User: The target is a BSD domain-containing protein from Candidatus Campbellbacteria: MKKQMTEIKIKNFLDDIKISHDAKDFWTRIAGKLSPEEIEAFIILKKENPQDLVRAIEILMRREKALLGKDTKTLKEIFEEEKNMFKDLI
The starting nanobody is: QVQLQESGGGLVQAGGSLRLSCAASGHIEIINGIGWFRQAPGKEREFVGAIRLFLSVTSYADSVKDRFTISRDNAKNTVYLEMNNLKPEDTAVYYCAASDEVVFDPGDPEEYDYWGQGTQVTVSS
Where is the site?

Expert: It is mostly helical, with hydrophobic target residues such as L60 and F79 among charged ones such as E38 and R63. All structures and outcomes here are computed, not measured. Numbering runs sequentially along each chain, without an antibody scheme, and mutations are always the binder's.

User: S59 in CDR2 rests against target E37. Does binding survive S59H intact?

Expert: Yes, it is predicted to. Histidine keeps that contact, and the start remains the running best.

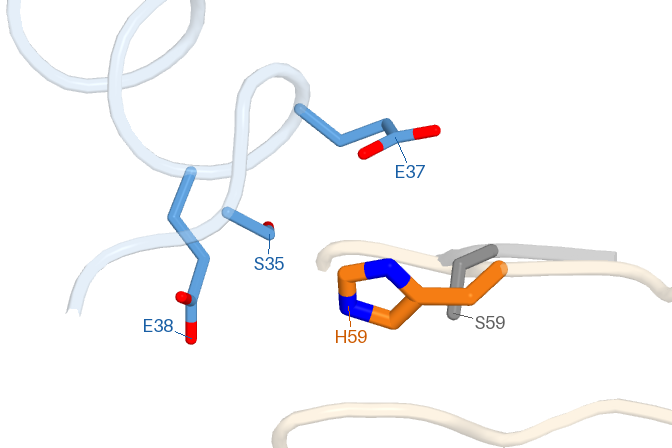
S59H beside target E37 and E38, with the old side chain gray, the new orange and the target blue. Here and below, any dashes link polar atoms that lie close in one sampled model; the text follows the consensus of the predictions, so the two can differ.

User: E29 in CDR1 touches target L75 and K76, R52 salt-bridges target E38, and V57 meets target E37 and E38. Is E29F/R52A/V57A likely to gain or lose affinity?

Expert: Likely neither, so the start stays. F29 adds target T72 and F79, perhaps offsetting the lost salt bridge.

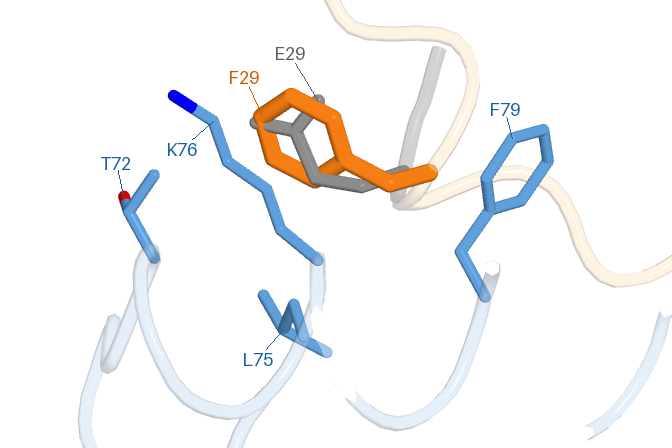
E29F among target T72, L75, K76 and F79.

User: N32 hydrogen-bonds to target R63, F54 lies against target A56, I59, L60 and E82, and D100 grazes target L67. How would N32L/F54Y/D100F change engagement?

Expert: Predicted engagement is about unchanged, and the mutant is dropped. L32 loses the hydrogen bond, while Y54 forms one with target E38, possibly compensating.

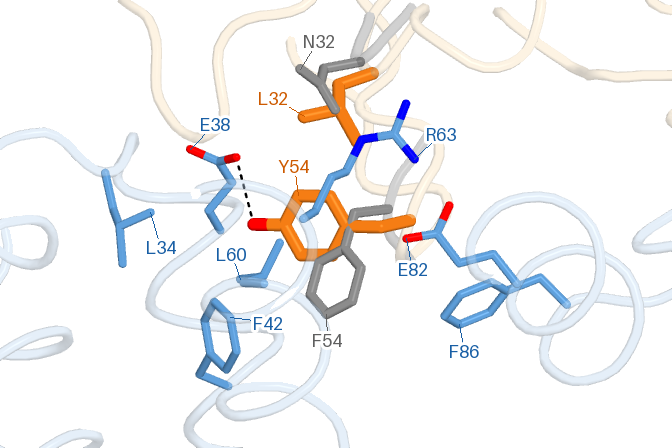
F54Y and N32L near target E38, F42, L60 and R63.

User: Beside F54, L55 contacts target L45 and F86. Characterise the effect of F54L/L55S.

Expert: Very unfavourable: predicted binding suffers greatly. No reliable bound arrangement emerges, so lost hydrophobic burial is only a plausible cause.

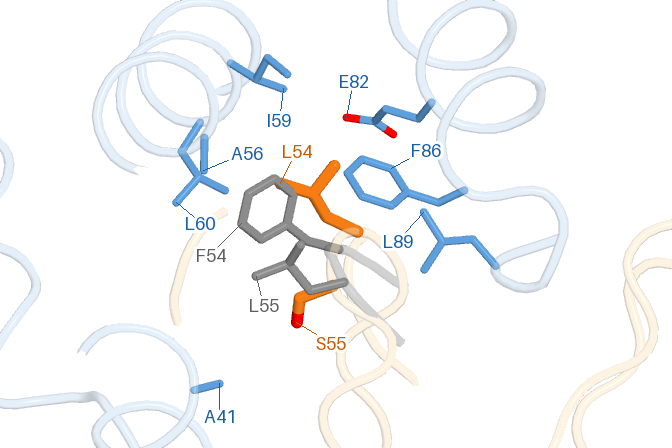
F54L and L55S with target A56, I59, L60 and F86.

User: V57 touches target E37 and E38, and V103 in CDR3 touches target I30, K33 and L34. Does binding survive V57E/V103W?

Expert: No, it is predicted to weaken sharply, and the nanobody cannot be placed with confidence. Glutamate may repel the acidic pair, tryptophan may be too bulky, or both.

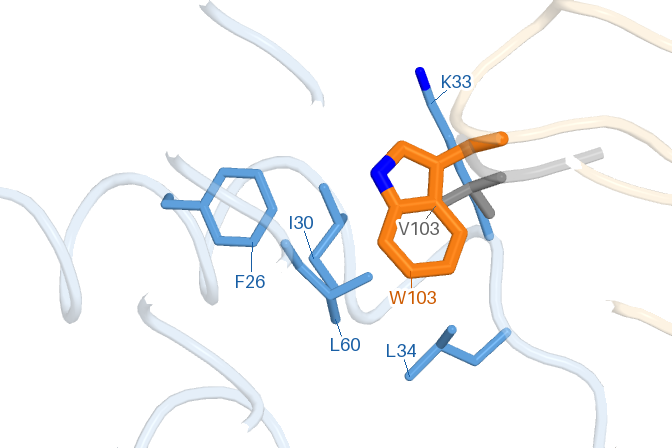
V103W beside target I30, K33 and L34.

User: Binder I30 leans on target L67, and R52 pairs with target E38. Should I30A/R52T gain or lose affinity?

Expert: Predicted affinity holds, and the start stays. Both contacts fade, suggesting neither is essential.

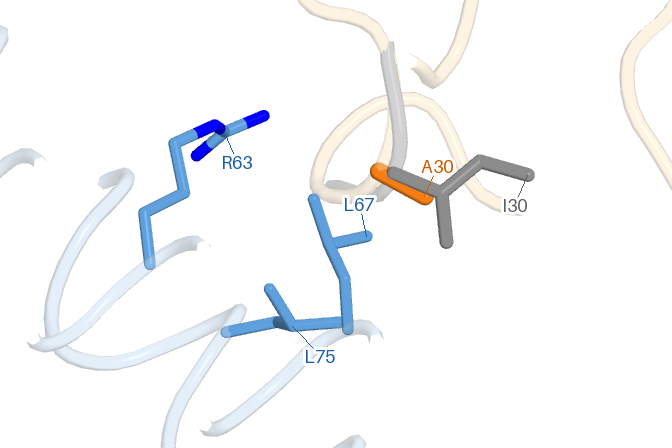
I30A near target R63, L67 and L75.

User: How would I30S alone, at that L67 contact, change engagement?

Expert: Modelled engagement stays level, so it is not adopted. Serine only skims the target and binder I28 leaves target F79, apparently at little cost.

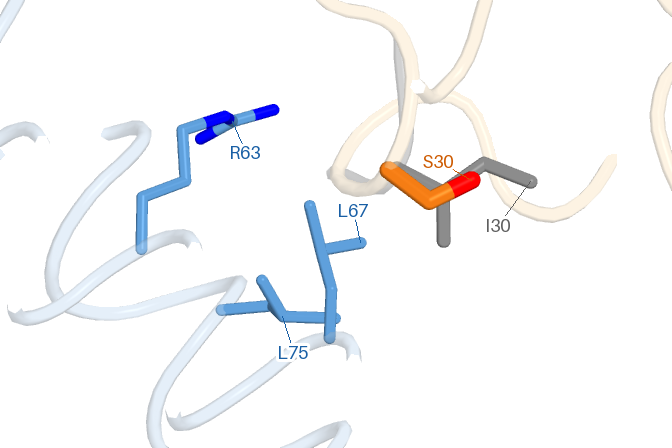
I30S near target R63, L67 and L75.

User: E29 meets target L75 and K76, and F54 covers the patch around target L60. What is the effect of E29Y/F54L?

Expert: Favourable: predicted binding improves, making this the running best. Y29 adds target T72 and F79, while L54 touches target A56, L60 and F86. The ring may bury more surface, though neither mutation is isolated. Leucine's acceptance here suggests L55S drove the earlier F54L/L55S loss.

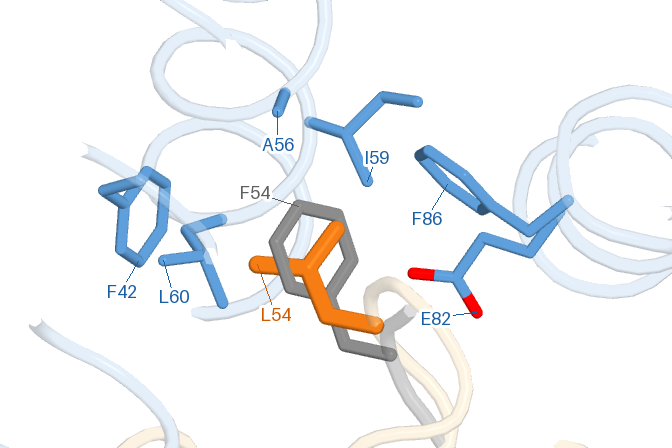
F54L among target A56, L60 and F86.

User: Y29 now spans target T72, L75, K76 and F79, and S59 touches target E37. Does binding survive Y29I/S59L intact?

Expert: No, it is expected to weaken. I29 misses target T72, and L59 puts a greasy group against target E37. Either could be responsible.

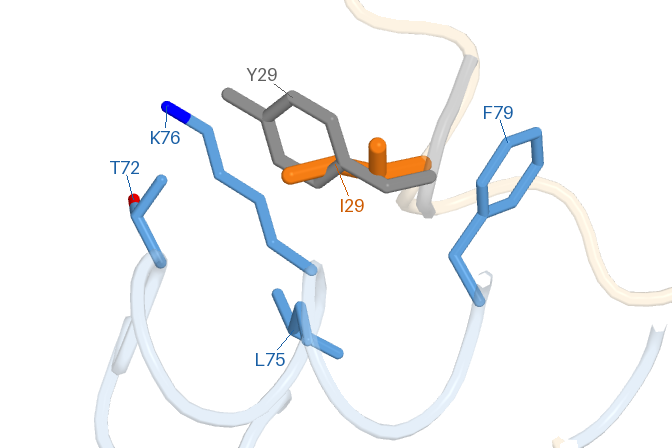
Y29I among target T72, L75, K76 and F79.

User: F104 in CDR3 only brushes target K33. Is F104S likely to gain or lose affinity?

Expert: It is predicted to gain, and becomes the running best. Serine also just brushes K33, and binder N32 gains packing against target R63. These contacts do not readily explain the improvement.

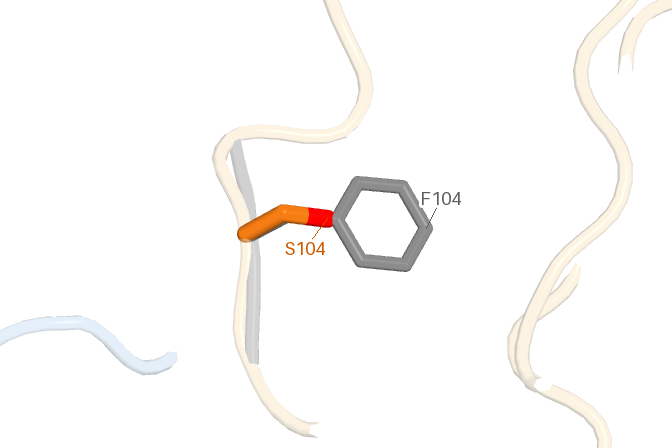
F104S, with no target residue close enough to draw.

User: S56 in CDR2 grazes target F86. How would S56F change engagement?

Expert: It weakens modelled engagement. F56 settles against F86, but binder L54 loses target I59, so the ring may disturb neighbouring packing.

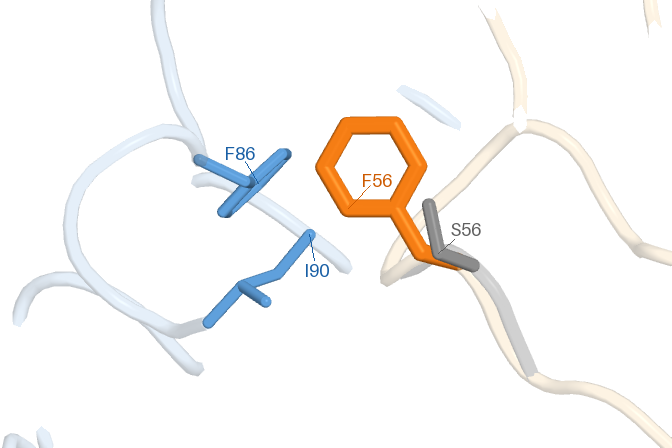
S56F beside target F86 and I90.

User: V103 sits against target I30, K33 and L34. Characterise V103I.

Expert: Unfavourable: computed binding suffers. Isoleucine keeps those partners, while binder R52 loses packing against target E38. Space may be tight, consistent with the mutant containing V103W.

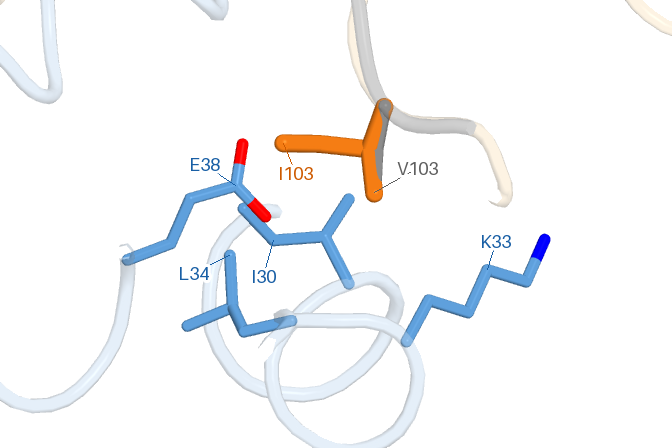
V103I near target I30, K33, L34 and E38.

User: L53 has no steady contact, D100 skims target L67, and V102 touches target R63 and E64. Does binding survive L53F/D100T/V102Y?

Expert: Yes, and it is predicted to improve, giving a new running best. Y102 lies against target I30, K33 and L34 and hydrogen-bonds to E64, while F53 hardly reaches target E82. Binder V103 and S104 form backbone-to-backbone hydrogen bonds with target S35 and K33. T100 gains a backbone hydrogen bond to target R63, as binder Y29 and N32 lose their bonds to it. A reseated CDR3 may explain the gain, but no single mutation can be credited.

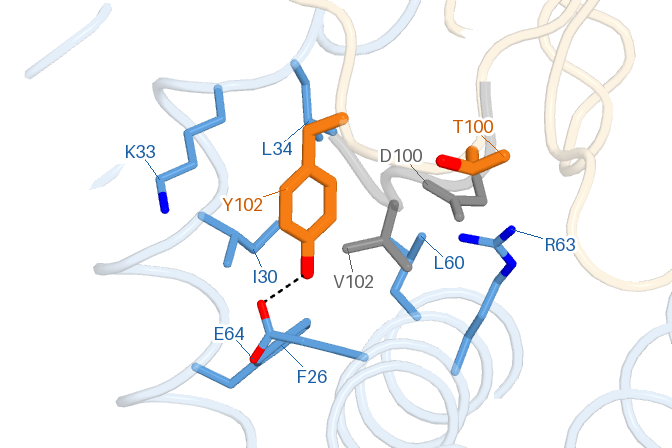
V102Y and D100T with target I30, K33, L34, R63 and E64.

User: N32 touches target R63, F53 grazes target E82, and L54 contacts target A56, I59 and L60. Should N32Y/F53R/L54Y gain or lose affinity?

Expert: A large loss is predicted. Y32 hydrogen-bonds to target E38 and R53 salt-bridges target E82, but R53 also nears the positive target R63. Y54 leaves the hydrophobic patch, and CDR3 loses its bonds to target E64 and S35. These costs probably outweigh the gains.

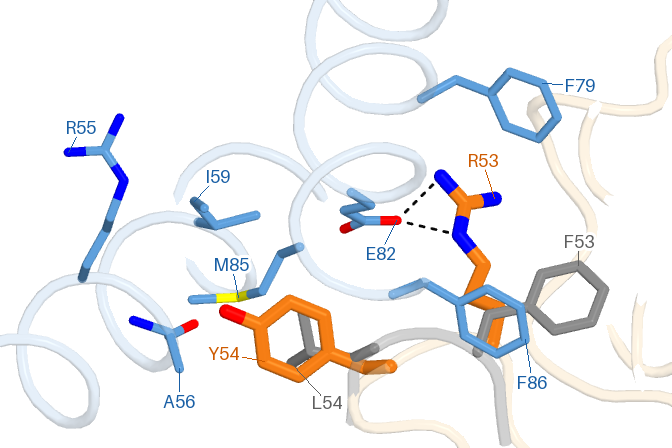
L54Y and F53R near target A56, I59, F79 and E82.

User: L54 occupies that patch, and V57 meets target E37 and E38. How would L54F/V57Q change engagement?

Expert: It greatly weakens predicted engagement. F54 touches more residues, but Q57 and binder S59 lose target E37, and Y102 leaves target I30. The larger side chains may shift both loops.

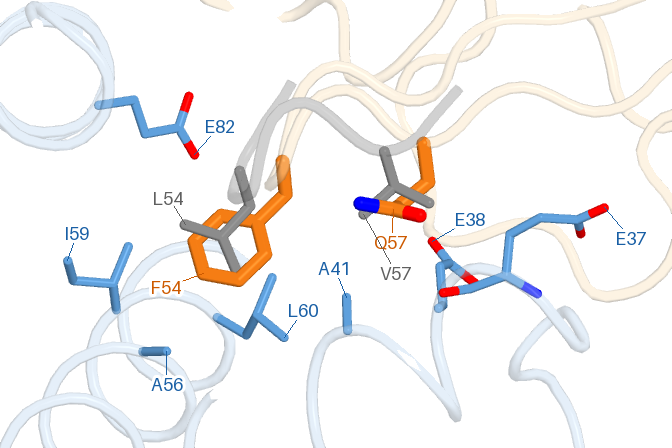
L54F and V57Q with target E37, E38, A56 and L60.

User: F53 makes only glancing contact with target E82. What is the effect of F53Y?

Expert: Strongly unfavourable for predicted binding. Y53 reaches target F79, but CDR3 again loses its bonds to target E64 and S35. The added hydroxyl may alter how the whole nanobody sits.

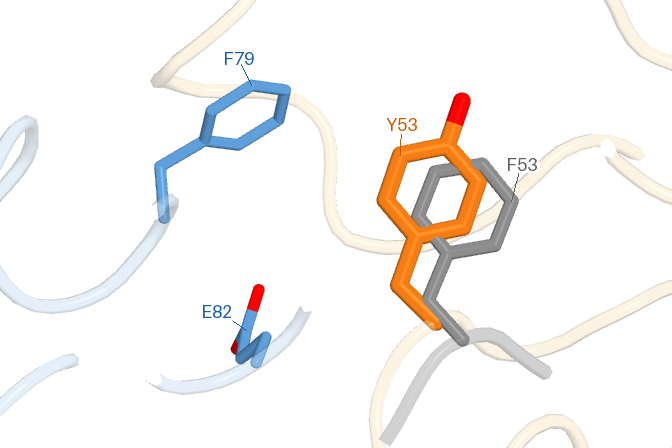
F53Y beside target F79 and E82.

User: Which design is best overall?

Expert: The one carrying E29Y, L53F, F54L, D100T, V102Y and F104S, predicted to bind far better than the start, with a confidently modelled interface: QVQLQESGGGLVQAGGSLRLSCAASGHIYIINGIGWFRQAPGKEREFVGAIRFLLSVTSYADSVKDRFTISRDNAKNTVYLEMNNLKPEDTAVYYCAASTEYVSDPGDPEEYDYWGQGTQVTVSS

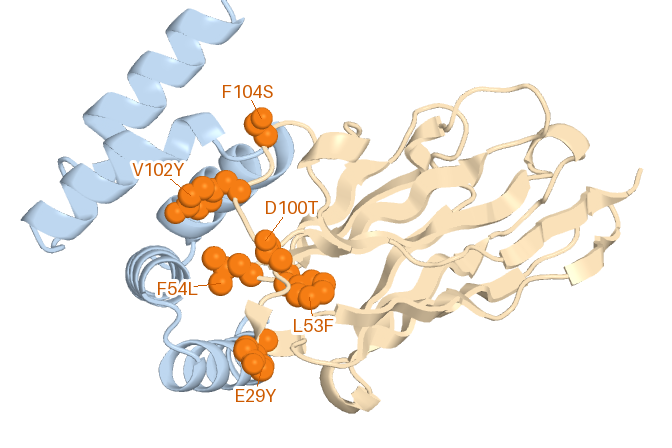
The final complex, target pale blue and binder pale orange, with changed side chains as orange spheres.

User: What does this target want from a binder?

Expert: The predictions favour tyrosine at binder 29, across target T72, L75, K76 and F79. They favour leucines at 54 and 55, the first on target A56, I59 and L60, the second on target A41, F42 and L45. In CDR3, they favour Y102 linking target I30, K33 and L34 with E64, while T100, V103 and a small S104 offer backbone hydrogen bonds. Several of these arrive together, so their individual worth is uncertain.

Binder positions 30 and 52 appear tolerant in the starting design. The predictions argue against extra bulk at 56 or 103 and tyrosine at 53. Less certainly, they disfavour arginine at 53, serine at 55, and glutamate or glutamine at 57. A new contact seems a poor trade when it costs CDR3 its hydrogen bonds.